The starting design is a nanobody modelled against a phage associated protein from Neisseria. It sits across a target helix and the loop that precedes it, with CDR2 supplying much of the contact.

Target sequence: MKTSTVVFGGFFMADNGERIQIPVLENPDIREINYFFSVSNFEKKAGVLVFRIIPEPKFGNTELTIYFEEGCYLPMIQTILEDGDIEVKNLKTENYSGKAREILGDSYPIEHTSKNISAIQNIISEFIRQKQTPAPMV

Starting design: EVQLVESGGGLVQPGGSLTLSCAASGFTFSDYFMGWYRQAPGKKRELVAGVTFDGWTLYMDSVKGRFTISRDNAKNSVYLQMNSLRAEDTAVYYCAAGDGWTGGPNYWGQGTLVTVSS

A model of the two together, with the target as the first chain:
Amino acid sequence: MKTSTVVFGGFFMADNGERIQIPVLENPDIREINYFFSVSNFEKKAGVLVFRIIPEPKFGNTELTIYFEEGCYLPMIQTILEDGDIEVKNLKTENYSGKAREILGDSYPIEHTSKNISAIQNIISEFIRQKQTPAPMV
Amino acid sequence: EVQLVESGGGLVQPGGSLTLSCAASGFTFSDYFMGWYRQAPGKKRELVAGVTFDGWTLYMDSVKGRFTISRDNAKNSVYLQMNSLRAEDTAVYYCAAGDGWTGGPNYWGQGTLVTVSS
Repeated sequence: MKTSTVVFGGFFMADNGERIQIPVLENPDIREINYFFSVSNFEKKAGVLVFRIIPEPKFGNTELTIYFEEGCYLPMIQTILEDGDIEVKNLKTENYSGKAREILGDSYPIEHTSKNISAIQNIISEFIRQKQTPAPMV
Repeated sequence: EVQLVESGGGLVQPGGSLTLSCAASGFTFSDYFMGWYRQAPGKKRELVAGVTFDGWTLYMDSVKGRFTISRDNAKNSVYLQMNSLRAEDTAVYYCAAGDGWTGGPNYWGQGTLVTVSS
């Protein structure tokens, strides 16, 4: 029987536009993620975090990504549907204001973003533990 | 009682090398994240390099490729190999230990001075 695991990686954006790779961490312990957040000065940086399920499932959630820039976070979960289509899950919202926030050069509904790093850390913790969609996402 | 005792600091010329050592006691070393921090005059203390309980390492950008952190759980020790030293590396270097549940280290050493000068 195959077992699955989560692999953590990503990058920071350097001032010159180069990507500074985050060392890959297989099967992360949440304490290692907490440490990473505590020492990385995230509120001053931009980049992408990736939590990928390995091996890739035939269908279902495949990865959690978090785009971040200057203390603003965009969590997204990629999901493969049974018909093979790709769906992206975001933070829950009932209403869209029409306002947008720029992250890494692209615009996103402000309701899909968060400035609450603790909420993002909780999303990561749930995803690593269960590989299921965290409660605040759809 | 927890103790972290640094050694290996000193005066070195630019381009030189030093190895810092930190001997730990008073806690279960293999359960802790270990790190080296530094504080230059007039600057905030900053992480130089860290290593987790399972060997995952992190480095500040300016030292990548020049410094190497390692740990020896059998000797309750953590090391920082510093190569290609620059004047900007002059600082007091601190060994630190954290359990991973808080936002930073639980314990600090007293520090060892590294001076990089002609």

The binder's Trp56 lies against a hydrophobic patch formed by the target's Phe8, Pro23, Leu25 and Phe36, with binder Leu58 alongside. Binder Phe33, Thr52, Phe53 and Trp101 cover the helix around Arg31, Glu32 and Tyr35, while framework Leu47 reaches target Val39. Every structure and outcome described here is a prediction, and none rests on a binding measurement.

The first variant combines T52K and W56G in CDR2, and computed binding goes down sharply. Thr52 had hydrogen-bonded to target Glu32, and Trp56 had covered the hydrophobic patch. The variant cannot be placed reliably, so its contacts are unknown. Losing the large ring and crowding the helix with lysine are both plausible causes.

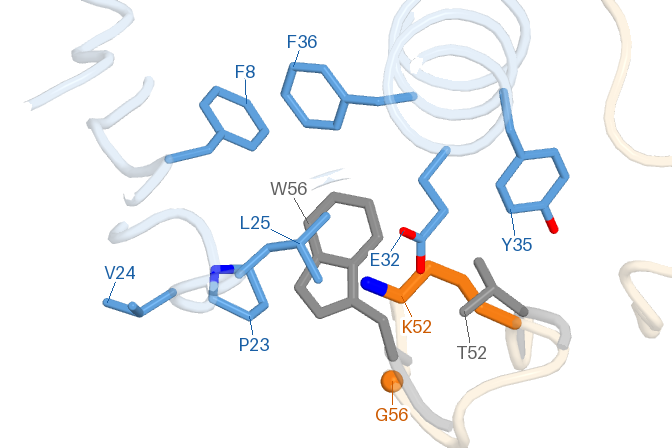
W56G and T52K laid onto the earlier pose, with old side chains gray, new ones orange and target residues, including Pro23, Leu25, Glu32 and Tyr35, blue. The close-ups each come from a single predicted structure, whose polar contacts are dashed; the description keeps to bonds found in a majority of the models.

With G98D in CDR3, computed binding goes up. Glycine had no lasting contact, whereas aspartate rests against target Tyr35. The gain probably reflects added contact with the ring, since no salt bridge appears. Asp98 is carried forward.

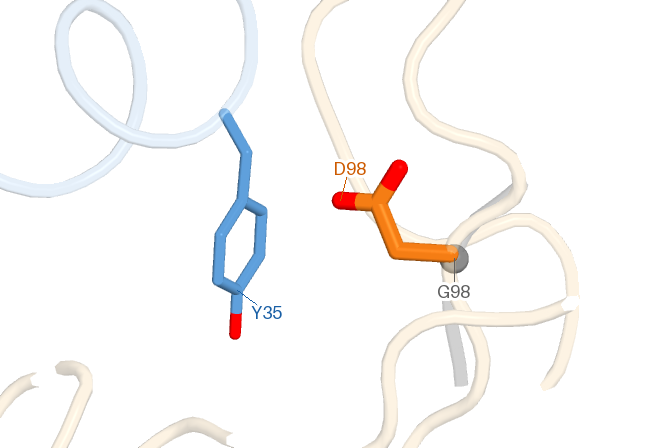
G98D beside target Tyr35.

Pairing F53K in CDR2 with W101F in CDR3 sends computed binding far down. In the best design so far, Phe53 lies against target Asp29 and Arg31, and Trp101 against Ile30 and Arg31. No dependable pose emerges for the variant. Aromatic faces suit arginine's flat charged group, so a lysine and a smaller ring may each serve it less well.

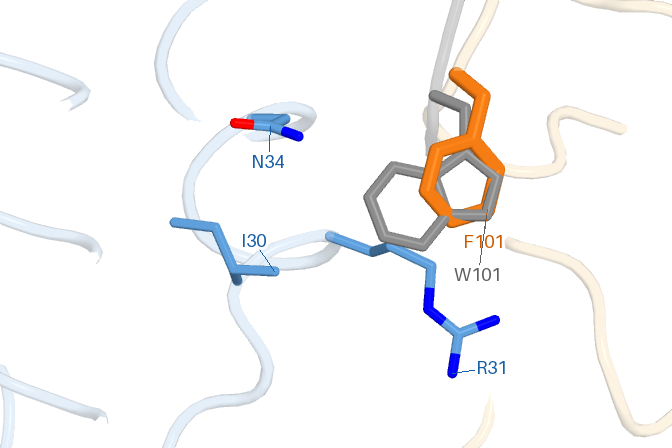
W101F laid onto the earlier pose, near target Ile30, Arg31 and Asn34.

The CDR2 edit D54S takes computed binding up. Aspartate had held a negative charge close to target Glu32, and serine hydrogen-bonds to that same carboxylate. A likely repulsion thus gives way to a favorable polar contact, and Ser54 is kept.

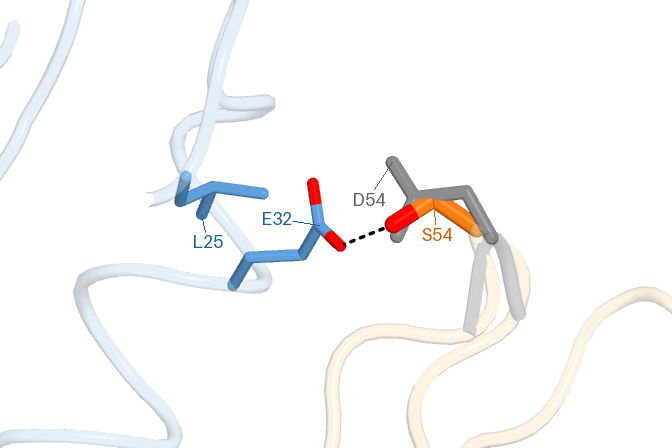
D54S with target Leu25 and Glu32.

When S54R is combined with W101V, computed binding goes down steeply. Arginine replaces serine's hydrogen bond with a salt bridge to target Glu32, touches Leu25 and bonds to the backbone of Glu26 and Asn27. Meanwhile, Val101 keeps target Arg31 but loses Ile30, and binder Phe53 loses contact with Glu32. The new polar contacts apparently fail to cover the costs, though neither edit can be blamed alone.

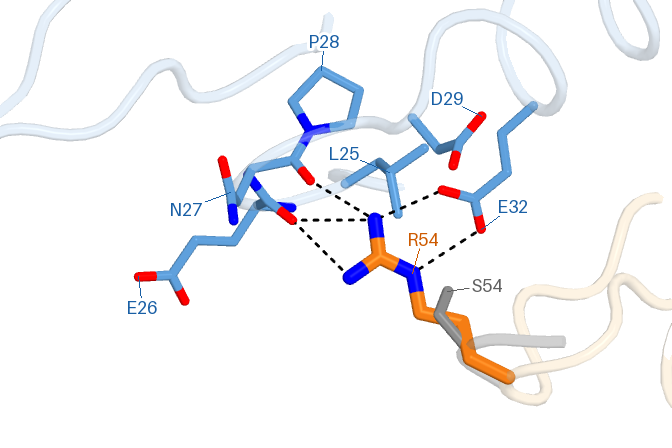
S54R beside target Glu32 and the loop from Leu25 to Asp29.

On its own, T52H brings computed binding far down. Threonine had fitted against target Glu32 and Tyr35 while hydrogen-bonding to the glutamate, and the histidine variant has no trustworthy placement. Together with the earlier lysine variant, this suggests a site with room for only a small side chain.

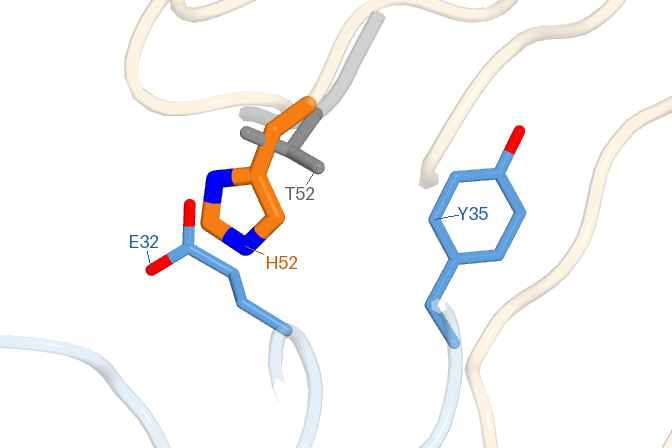
T52H laid onto the earlier pose, next to target Glu32 and Tyr35.

With S54P, computed binding goes down by a wide margin. The hydrogen bond to target Glu32 disappears, and proline makes no stable contact in its place. It has no donor to offer, and its ring may also strain the CDR2 turn.

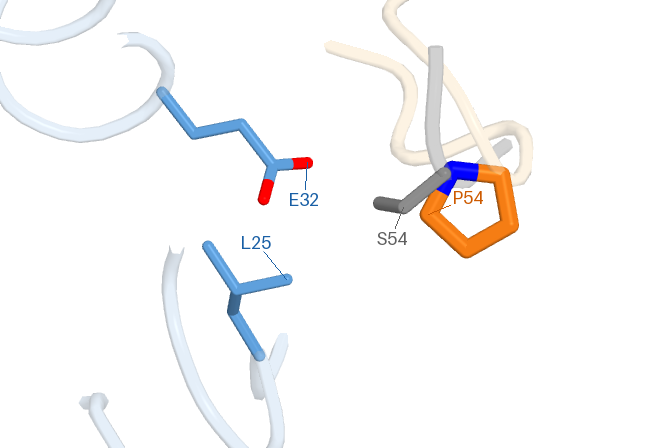
S54P near target Leu25 and Glu32.

The next variant makes D31P and F33M in CDR1, and computed binding goes up. Binder position 31 only grazes target Arg31, before and after. Met33 retains phenylalanine's contacts with target Arg31 and Tyr35 but drops Glu32. These contacts do not explain the gain; proline may steady the loop, or flexible methionine may fit the helix better. Both edits join the best design so far.

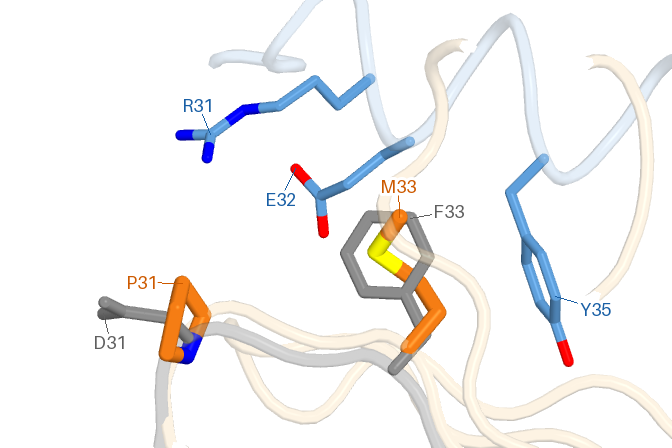
F33M and D31P with target Arg31, Glu32 and Tyr35.

After S54K, computed binding goes down. Lysine trades serine's hydrogen bond for a salt bridge to target Glu32 and also bonds to the backbone of Asn27. The charge pairing looks attractive, but immobilizing a long side chain and stripping away its water may cost more than it returns.

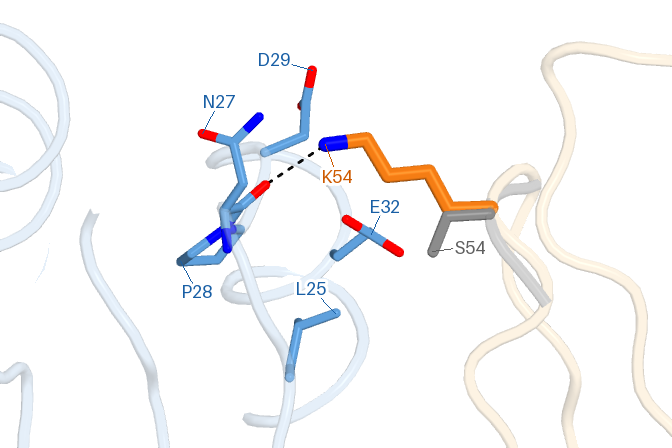
S54K among target Leu25, Asn27, Asp29 and Glu32.

In CDR3, G100T moves computed binding down. The glycine backbone had hydrogen-bonded to target Asn34, while threonine finds no consistent partner. Neighboring Trp101 also loses target Ile30, although binder Met33 gains contact with Glu32. A side chain here probably disturbs how the loop lies along the helix.

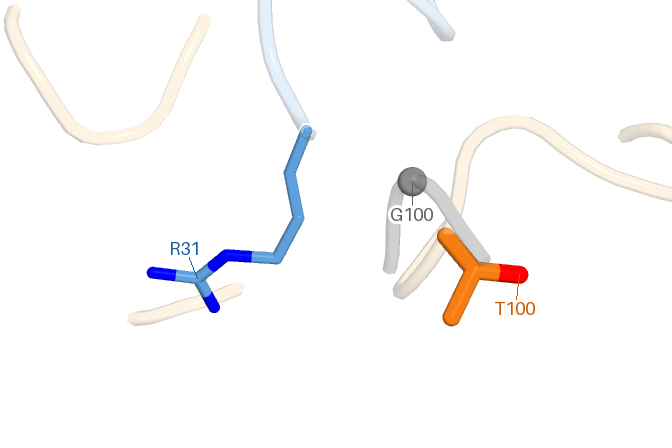
G100T near target Arg31.

The edit P31E leaves computed binding essentially unchanged. Like proline, glutamate only brushes target Arg31, and no salt bridge forms despite the opposite charges. The position seems peripheral, and Pro31 stays.

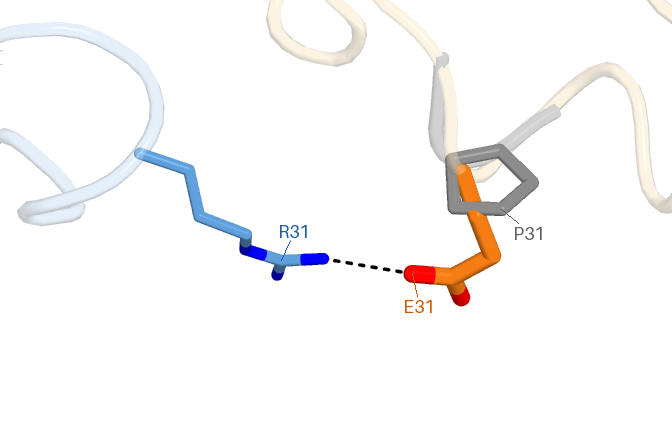
P31E beside target Arg31.

With W56Y, computed binding goes down. In the best design so far, tryptophan covers target Phe8, Pro23, Leu25 and Phe36 and hydrogen-bonds to the backbone of Pro23 and Val24. Tyrosine keeps the Pro23 bond and still touches Pro23 and Leu25, but gives up the rest. Binder Leu58 also parts from Pro23. The smaller ring appears to fill the site incompletely.

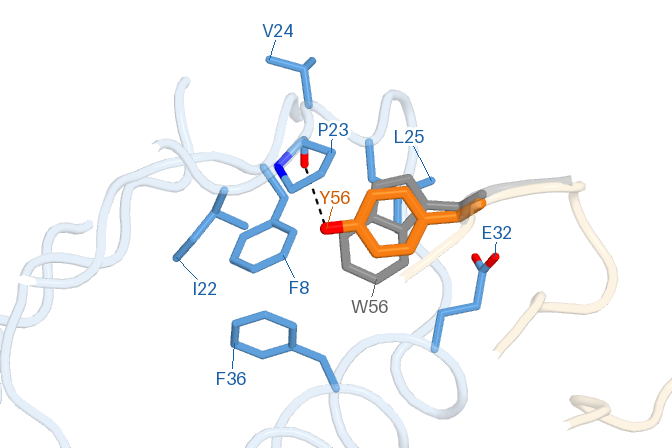
W56Y with target Phe8, Pro23, Val24, Leu25 and Phe36.

Combining M33F with W56F drives computed binding far down. Phe33 regains contact with target Glu32, but Phe56 touches only Pro23 and Leu25 and makes none of tryptophan's hydrogen bonds. Binder Leu58 loses target Pro23, and Gly100 loses its bond to Asn34. A new salt bridge from binder Asp61 to target Lys45 evidently does not compensate. This variant alone cannot divide the loss between its edits.

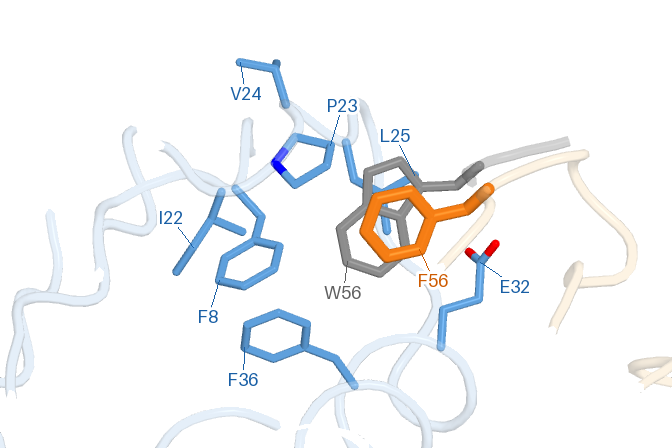
W56F near target Phe8, Pro23, Leu25 and Phe36.

For W56F together with W101F, computed binding again goes down sharply. Phe56 holds only target Pro23 and Leu25, without the backbone bonds, and binder Leu58 slips off Pro23. Phe101 keeps target Arg31 but no longer reaches Ile30. Both smaller rings cover less of the target, so either may contribute.

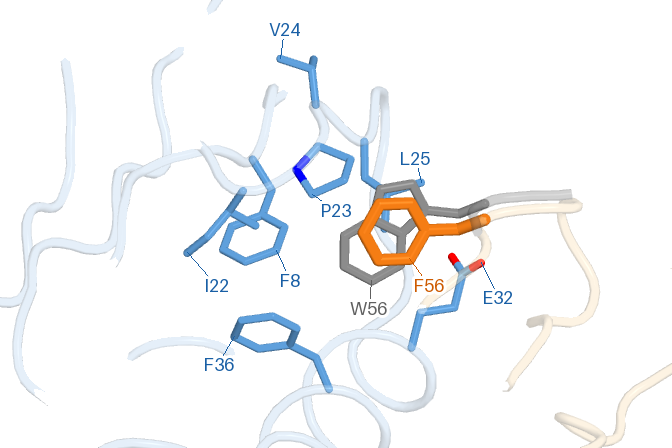
W56F with target Ile22 through Leu25, Phe8 and Phe36.

Under M34L in CDR1, computed binding holds about level. Both side chains make only marginal contact with target Tyr35, as expected for a position that usually faces the nanobody's core. Met34 is retained.

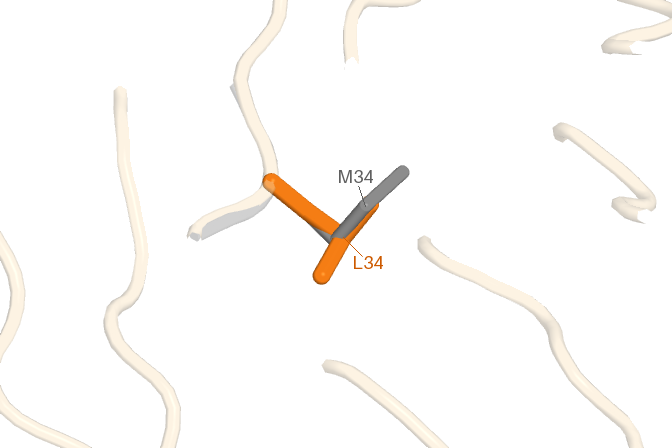
M34L, with no target residue close enough to be drawn.

Made alone, W56F takes computed binding far down. Here phenylalanine still touches target Phe8, Pro23, Leu25 and Phe36, but the bonds to the Pro23 and Val24 backbone are gone, as is binder Leu58's contact with Pro23. This edit is therefore enough for a large loss without either earlier partner. Tyrosine kept the Pro23 bond and cost less, which suggests that hydrogen bonding matters alongside hydrophobic coverage.

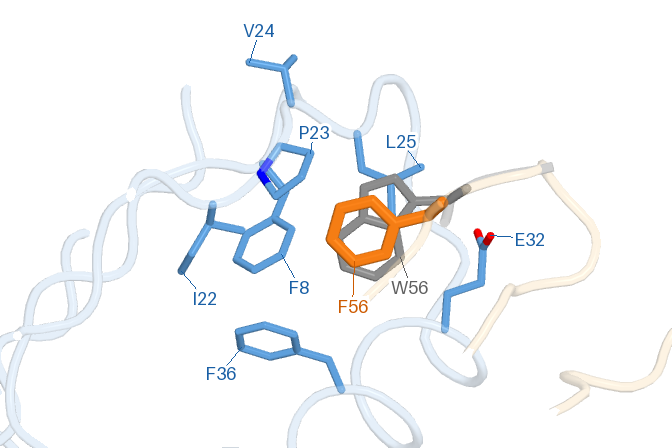
W56F beside target Phe8, Pro23, Val24, Leu25 and Phe36.

With W56M, computed binding goes down heavily. Of tryptophan's partners, methionine reaches only target Leu25 and Phe36, and it forms no hydrogen bond to the loop. Binder Leu58 again loses Pro23, while Ser54 adds a backbone hydrogen bond to target Glu32. Hydrophobic character alone seems insufficient at position 56.

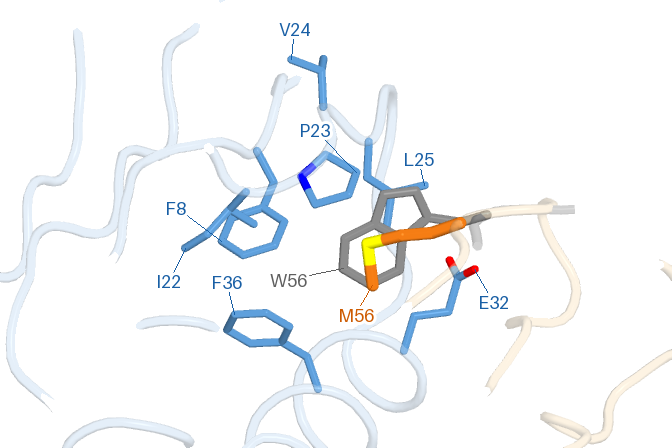
W56M among target Phe8, Pro23, Leu25 and Phe36.

The pair S54T and G100R sends computed binding down a long way. Threonine preserves the hydrogen bond to target Glu32 and adds close contact with it. Arginine gives up glycine's backbone bond to target Asn34, lying instead along Arg31, Asn34 and Tyr35 and bonding to Ser38. The binder shifts, with Trp56 losing its bond to target Val24 and Trp101 losing Ile30. Arginine's bulk is a plausible cause, in keeping with G100T, but the edits are not tested separately.

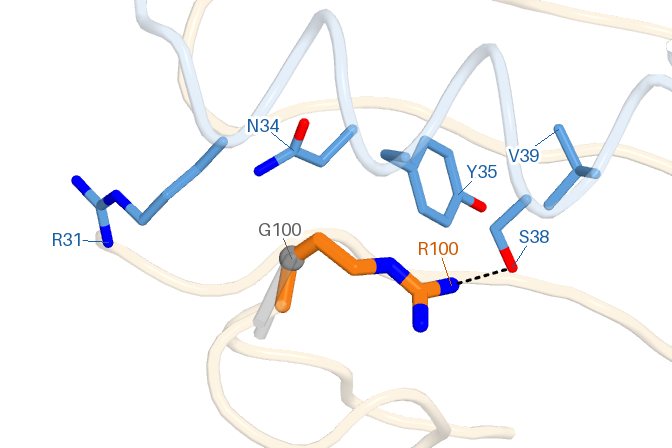
G100R with target Arg31, Asn34, Tyr35, Ser38 and Val39.

The best design overall carries D31P, F33M, D54S and G98D. Its computed binding is far above that of the start, and its interface is predicted with confidence.

Final design: EVQLVESGGGLVQPGGSLTLSCAASGFTFSPYMMGWYRQAPGKKRELVAGVTFSGWTLYMDSVKGRFTISRDNAKNSVYLQMNSLRAEDTAVYYCAADDGWTGGPNYWGQGTLVTVSS

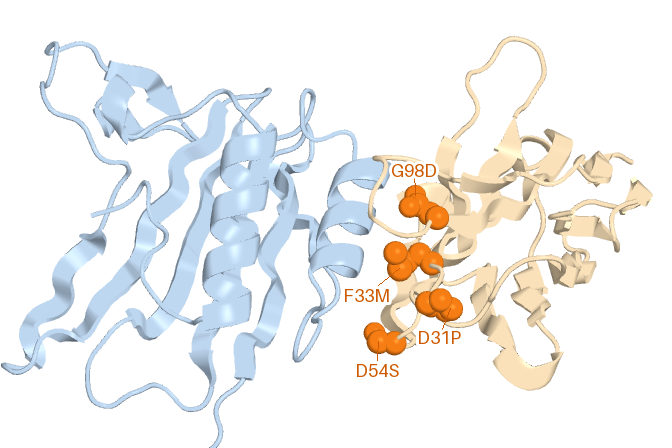
The whole final complex, with the target pale blue, the binder pale orange and side chains that differ from the start as orange spheres.

The predictions favor a binder anchored by tryptophan at position 56, where it can both cover the target's hydrophobic patch and hydrogen-bond to the backbone of Pro23 and Val24. Opposite target Glu32, they favor small hydroxyl side chains, Thr52 and Ser54. In CDR3, Asp98 adds contact with target Tyr35, and Gly100 lets the backbone meet Asn34. The aromatic Phe53 and Trp101 around target Arg31 look worth keeping, though each is edited only in combination. Binder Met33 and Pro31 are favored as a pair, with glutamate tolerated at 31 and leucine at 34. Binder Leu47 and Leu58 supply hydrophobic contact but remain untested.

The predictions disfavor a smaller residue at binder position 56, added bulk at 52 or 100, and an acid, a proline or a long basic side chain at 54. On this surface, they reward close fit and well-placed hydrogen bonds over added salt bridges.